Client: What is the target, and where does the binder sit?

Consultant: It is a YciI family protein from Bacillaceae, possibly a single domain of it. A 123-residue nanobody sits on a mostly helical site. All structures and binding effects discussed here are computed predictions rather than measurements.

Client: These are the sequences, each numbered sequentially.

Target: MAYFAAILEMKQKELNDLYRPQHLEFLKQLEKEGKVYKKGPFLDGSGGLVIYIADNYDEAKLLAEQDPYIIYGVRSLDLRQWGIV

Starting nanobody: QVQLQESGGGLVQAGGSLRLSCAASGRTAFLLFMGWFRQAPGKEREFVTAIDLIGGSANYADSVKGRFTISRDNAKNTAYLQMNSLKPEDTAVYYCAGAVYNPRLKVFVYAYWGQGTQVTVSS

In silico complex, binder last:
Amino acid sequence: MAYFAAILEMKQKELNDLYRPQHLEFLKQLEKEGKVYKKGPFLDGSGGLVIYIADNYDEAKLLAEQDPYIIYGVRSLDLRQWGIV
Amino acid sequence: QVQLQESGGGLVQAGGSLRLSCAASGRTAFLLFMGWFRQAPGKEREFVTAIDLIGGSANYADSVKGRFTISRDNAKNTAYLQMNSLKPEDTAVYYCAGAVYNPRLKVFVYAYWGQGTQVTVSS
Repeated sequence: MAYFAAILEMKQKELNDLYRPQHLEFLKQLEKEGKVYKKGPFLDGSGGLVIYIADNYDEAKLLAEQDPYIIYGVRSLDLRQWGIV
Repeated sequence: QVQLQESGGGLVQAGGSLRLSCAASGRTAFLLFMGWFRQAPGKEREFVTAIDLIGGSANYADSVKGRFTISRDNAKNTAYLQMNSLKPEDTAVYYCAGAVYNPRLKVFVYAYWGQGTQVTVSS
């Protein structure tokens, strides 16, 4: 079990509101499954952060790439393993 | 994972109408499209229509354009198929299908299927 930071940088701001409900339902479902630790927007409006819980980087990447924001190119994905303390 | 349950099939005379419903349950947050396929006796299963659950856009097979309308209610995780001006050639088992994104293959895949509901159009 490890932690992975998914930085979701805004790319198509005009589409953000359209995809936001499904993005939130996606994260809600993964939280129920114990696969999201924390999430939230950056307060400058540039995007958001999702902290995934997975066994390895490849599993975290597969979870993150099922986010509607990533599927539809609304935001880009920068995924890094996070050494939470 | 996702369970799909169709309802609303039956027997109707040519020119008539039916409305099919498909309720999704389980891990529905990953569904991106819902659609309908049909299979007549001795024929291959064919695409009828699908709707994008996020944007609401719909695609139709040429054989049903102008007669069939797909819609969805995201709060109920349900898709509907309104079938008007039915013809005997619309007689088939109608299957609800749900699509998810496969990130390894970078494609949408109809991974979930209902049990099917019979639609019979008599002349």

What touches what?

Consultant: In CDR1, binder R27 forms a salt bridge with target E33, A29 meets target Q22, E25 and Q29, and F30 lies against target F26, Q29, L30 and Q66. In CDR2, I54 touches target L18, Y19, Q22 and Y72. In CDR3, Y101 and F108 meet the target around I71, while P103 and R104 cover target L62.

Client: How does the I54L mutant fare?

Consultant: Predicted affinity falls. Leucine keeps target Y19 and Q22 but loses L18 and Y72, although binder L31 gains a backbone hydrogen bond to Q22. Isoleucine's branching nearer the backbone probably fits better. The starting sequence remains the working design.

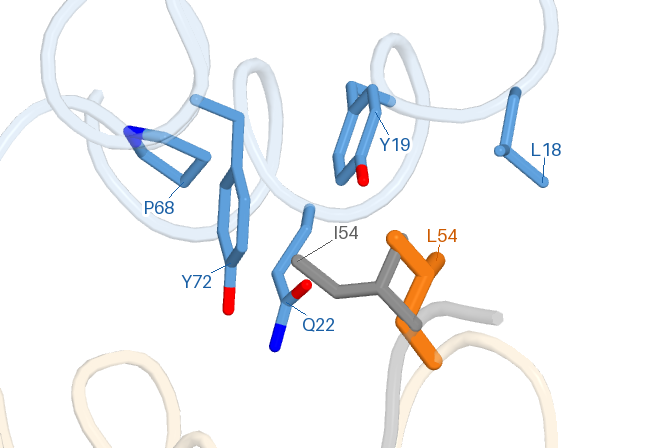
I54L near target L18, Y19, Q22 and Y72, with the old side chain gray, the new orange and target residues blue. The close-ups each come from a single predicted structure, whose polar contacts are dashed; the text counts only contacts that most of the models share.

Client: What about R27P with Y101P?

Consultant: The mutant is a far poorer predicted binder, with no reliable placement on the target. Proline cannot reproduce the salt bridge to target E33 or tyrosine's broad surface against I71, and it may distort either loop.

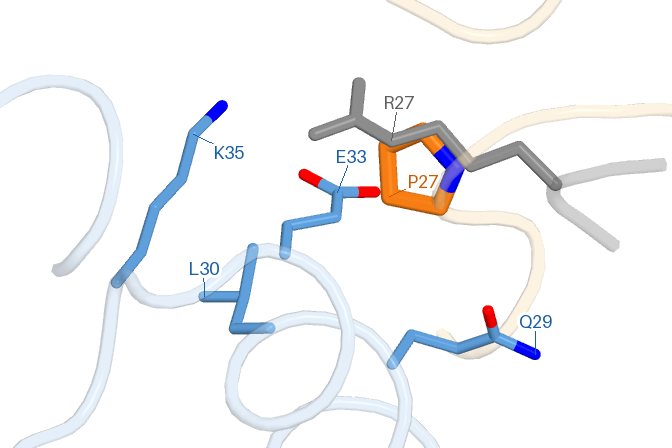
R27P beside target Q29, E33 and K35.

Client: And L32F with V100T?

Consultant: The modelled interface improves, making this the working design. In CDR1, L32 only grazes target I71 and Y72, whereas phenylalanine rests against both and P68, a patch suited to a hydrophobic ring. Position 100 in CDR3 makes no lasting contact either way, and binder A29 loses target Q29. Neither edit can take the credit alone.

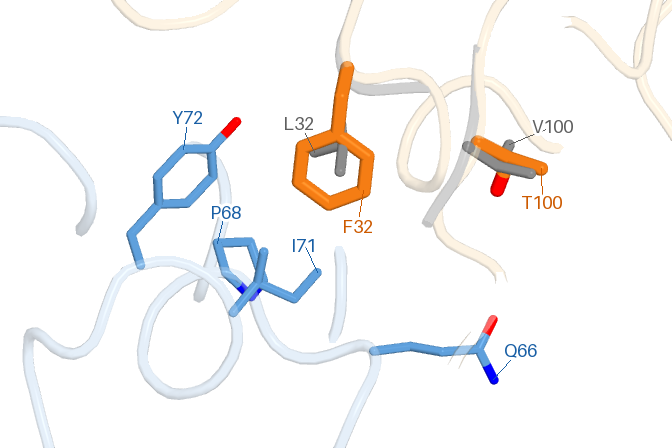
L32F and V100T, with target P68, I71 and Y72.

Client: What do F32W and R104Y do together?

Consultant: Predicted binding is much weaker, and the pose becomes uncertain. Tryptophan may be too bulky where F32 meets target P68, I71 and Y72, or tyrosine may poorly replace the flexible arginine at target L62.

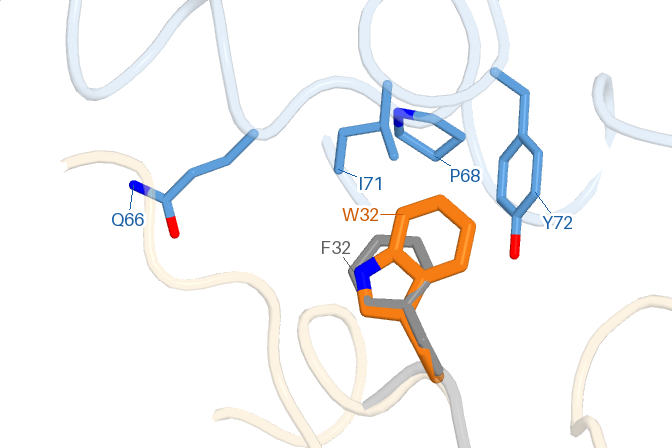
F32W beside target P68, I71 and Y72.

Client: How about R27I?

Consultant: It is far inferior by the score. Isoleucine still touches target Q29 but gives up the salt bridge to E33, and binder F30 loses target Q66. The charge pair apparently outweighs any repulsion between arginine and nearby target K35.

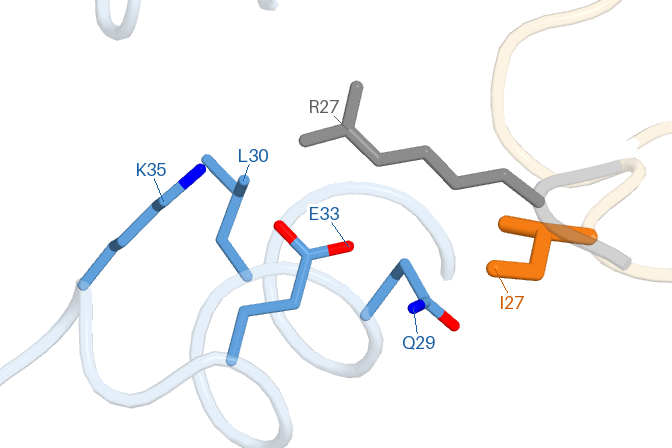
R27I near target Q29, E33 and K35.

Client: And D52L plus Y101G?

Consultant: Predicted affinity falls sharply, with no dependable pose. D52 in CDR2 only brushes target Y72, while glycine removes the whole side chain lying against target I71. That lost surface is a plausible cause, though D52L may contribute.

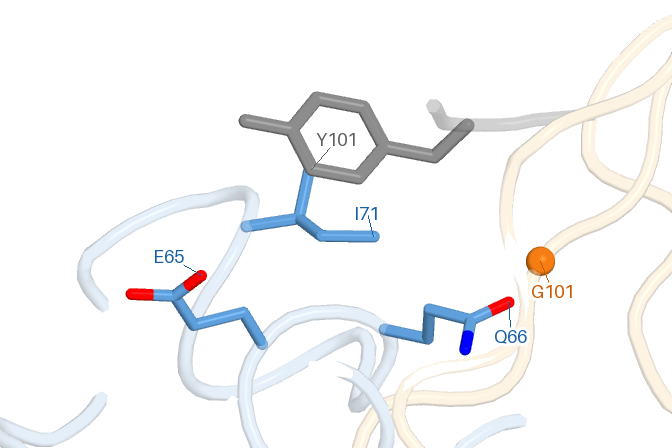
Y101G laid onto the earlier design's pose, near target Q66 and I71.

Client: What happens with A29I and R104I?

Consultant: The modelled interface deteriorates severely, leaving the binder's position unresolved. Small A29 sits against target E25, where isoleucine may lack room, and R104 offers target L62 a long chain that isoleucine may not match. Either edit could be responsible.

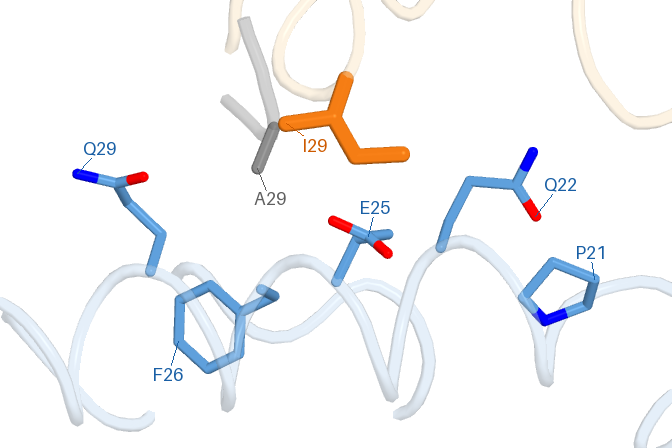
A29I beside target Q22, E25 and Q29.

Client: What about V107R?

Consultant: This mutant is a better predicted binder and becomes the working design. Neither valine nor arginine at this CDR3 position touches the target consistently, so the contacts do not explain the gain.

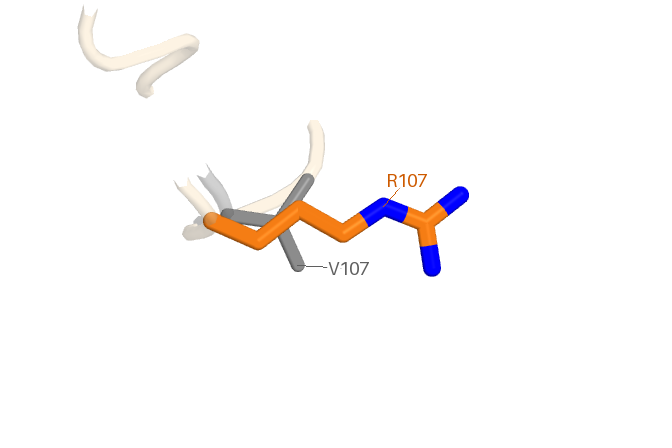
V107R, with no target residue close enough to be drawn.

Client: How does R27W with Y101N do?

Consultant: Predicted binding is far weaker, and no trustworthy pose emerges. Tryptophan has no charge to pair with target E33, and asparagine replaces the ring against target I71 with a small polar group. Both changes may hurt.

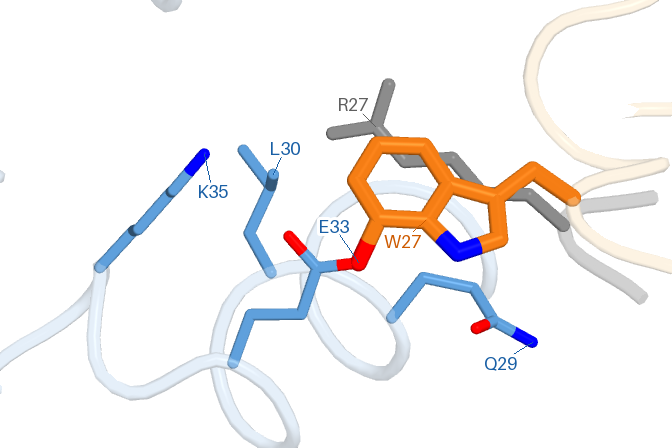
R27W near target Q29, E33 and K35.

Client: And F32M with Y101L?

Consultant: The mutant is much inferior by the score, and its placement is doubtful. Both side chains stay hydrophobic, but two rings leave the patch around target P68, I71 and Y72. Shape may matter as well as hydrophobicity.

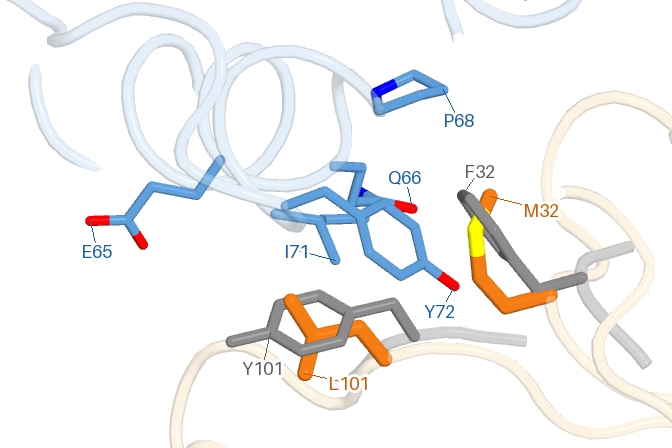
F32M and Y101L, with target P68, I71 and Y72.

Client: What about R104I with F108W?

Consultant: Predicted affinity drops steeply. Yet I104 still meets target L62, and W108 still meets target I71 and Y72. The contacts therefore neither explain the loss nor show which edit causes it.

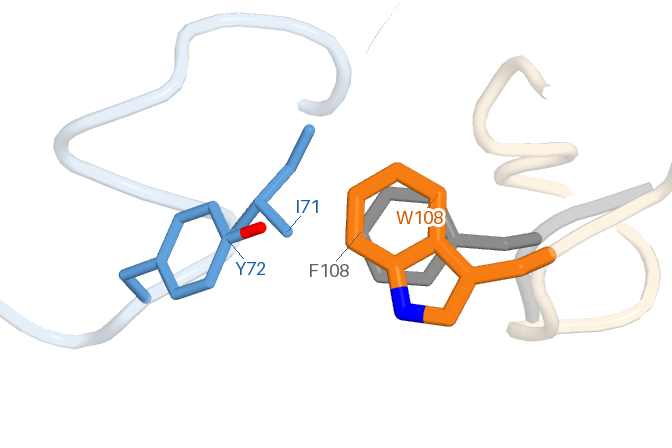
F108W beside target I71 and Y72.

Client: What does Y101N do alone?

Consultant: It makes a much poorer predicted binder. Asparagine keeps touching target I71 and even adds hydrogen bonds to target Q66, one involving backbone. These apparently cannot replace the ring's surface, perhaps because exposed polar groups already bond well with water.

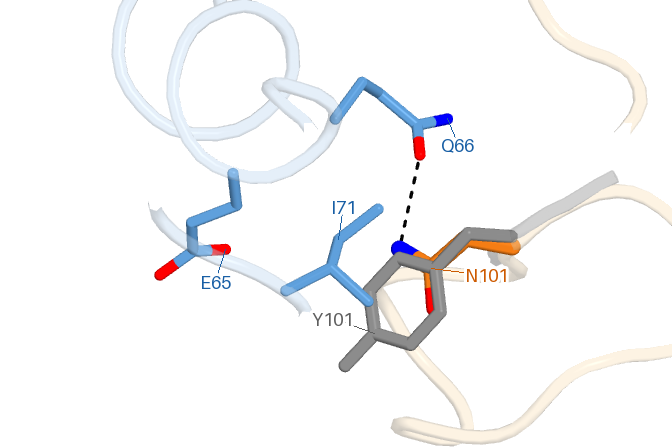
Y101N near target Q66 and I71.

Client: And F30G with L53Y?

Consultant: The modelled interface deteriorates greatly, with no credible pose. Glycine removes the ring nestled among target F26, Q29, L30 and Q66. L53 in CDR2 has no regular target contact, so F30G is the likelier cause, though it is not isolated.

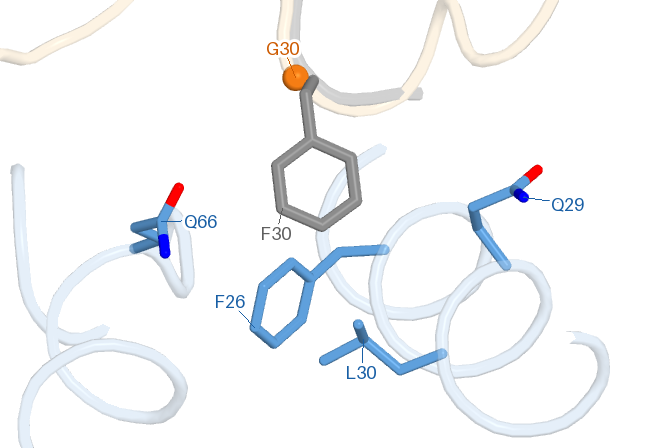
F30G laid onto the earlier design's pose, near target F26, Q29, L30 and Q66.

Client: What if F30G comes with L53H?

Consultant: Predicted binding is again much weaker and the pose uncertain. The shared loss of the ring against target F26 and L30 points toward F30G, without clearing either replacement at binder position 53.

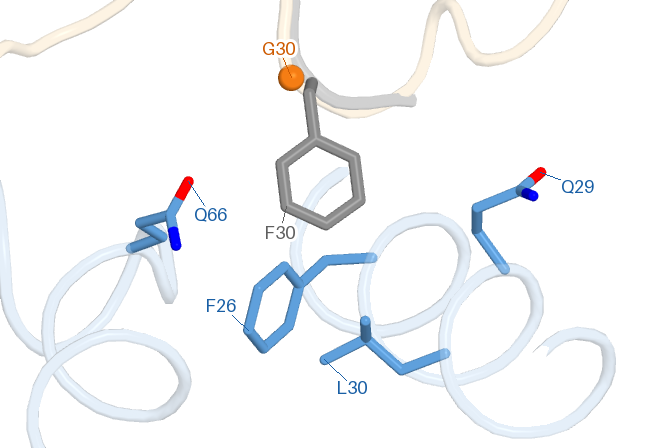
F30G on the earlier design's pose, with target F26, Q29, L30 and Q66.

Client: How about P103K?

Consultant: It is far inferior by the score and cannot be placed reliably. Proline lies against target L62 and Q66 while restricting the CDR3 backbone. A flexible, charged lysine probably sacrifices both that compact fit and the loop's shape.

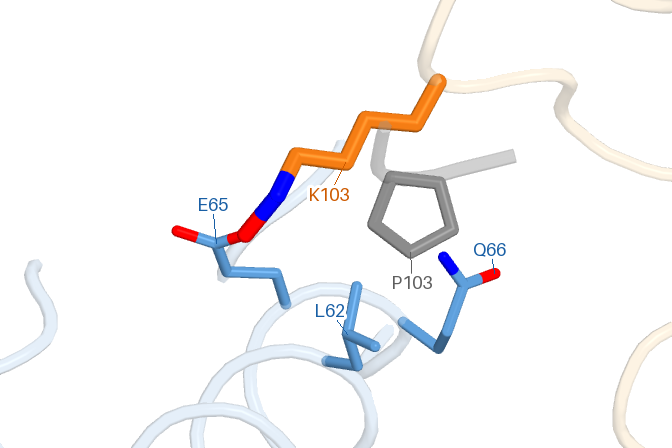
P103K beside target L62, E65 and Q66.

Client: And F32S?

Consultant: Predicted affinity falls. Serine loses target P68 and I71 and only skims Y72. It is probably too small and polar to cover this patch.

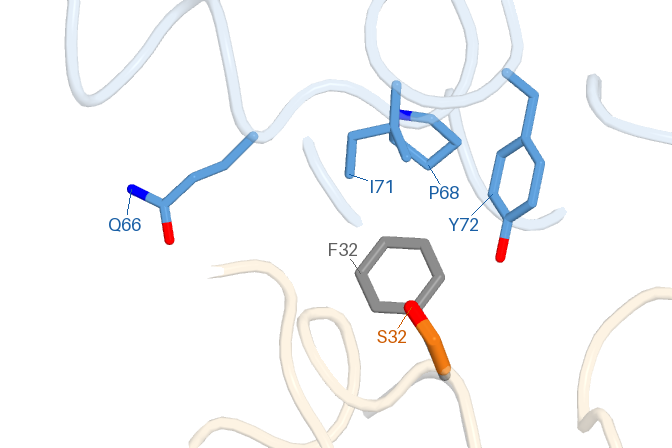
F32S near target P68, I71 and Y72.

Client: What about F32L?

Consultant: Predicted binding is about the same, so the working design keeps F32. Leucine touches only target Y72, losing P68 and I71, yet seems to supply enough hydrophobic bulk. This reversal cautions against crediting the earlier paired gain to phenylalanine alone.

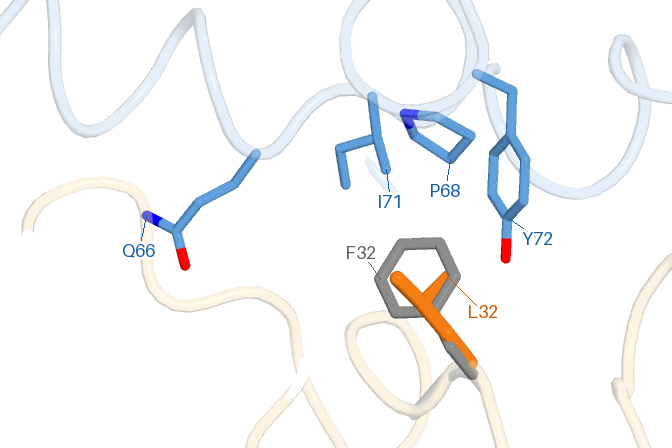
F32L beside target P68, I71 and Y72.

Client: And Y101F?

Consultant: The score is essentially unchanged, and Y101 stays. Phenylalanine lies against target I71 as tyrosine does. Together with Y101N, this suggests that the ring matters and the hydroxyl is dispensable.

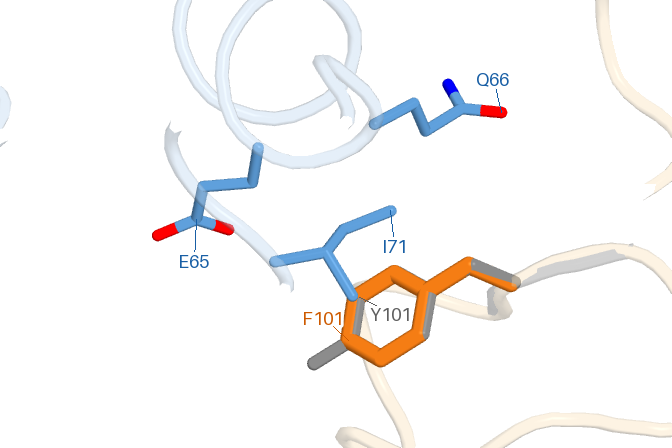
Y101F near target Q66 and I71.

Client: What do F30N and F108D do together?

Consultant: The mutant is a far poorer predicted binder, without a dependable pose. Polar asparagine replaces the ring at target F26 and L30, and charged aspartate replaces the one at target I71 and Y72. Neither is likely to suit those hydrophobic surfaces, but their effects cannot be separated.

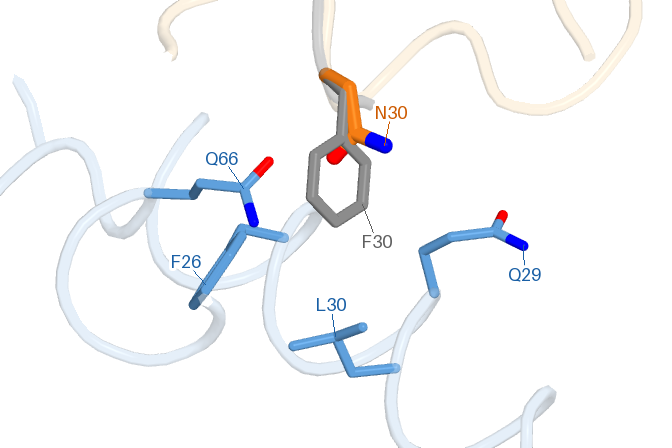
F30N laid onto the earlier design's pose, near target F26, Q29, L30 and Q66.

Client: Which design is best overall?

Consultant: The one carrying L32F, V100T and V107R. It is far superior to the start by the score, and its interface is predicted with confidence.

Final nanobody: QVQLQESGGGLVQAGGSLRLSCAASGRTAFLFFMGWFRQAPGKEREFVTAIDLIGGSANYADSVKGRFTISRDNAKNTAYLQMNSLKPEDTAVYYCAGATYNPRLKRFVYAYWGQGTQVTVSS

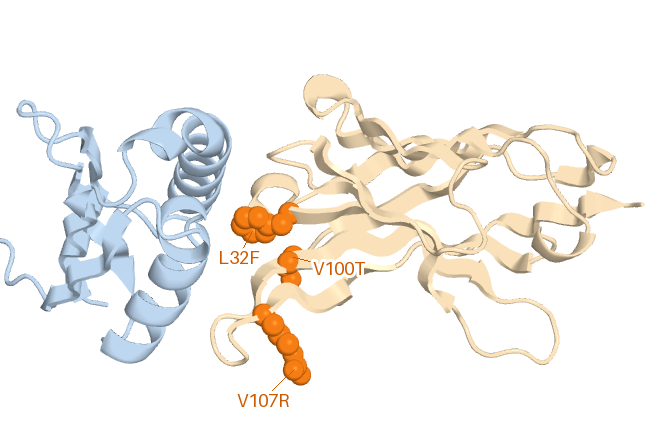
The final complex, with the target pale blue, the binder pale orange and side chains that differ from the start as orange spheres.

Client: So what does this target want from a binder?

Consultant: The predictions favor hydrophobic coverage plus a charge pair. Keep binder R27 opposite target E33, isoleucine at 54 against target L18, Y19 and Q22, and proline at 103 against target L62 and Q66. Around target I71 and Y72, they favor tyrosine or phenylalanine at binder 101 and phenylalanine or leucine at 32. Binder F30, against target F26 and L30, and F108 also look worth keeping, as do A29 and R104, though these change only in paired edits. T100 and R107 belong to the favored design without steady target contact.

Avoid removing the salt bridge or trading hydrophobic side chains for small polar ones, even when new hydrogen bonds appear. Be wary of extra bulk too, since every mutant that introduces tryptophan, always alongside another edit, has much weaker predicted binding.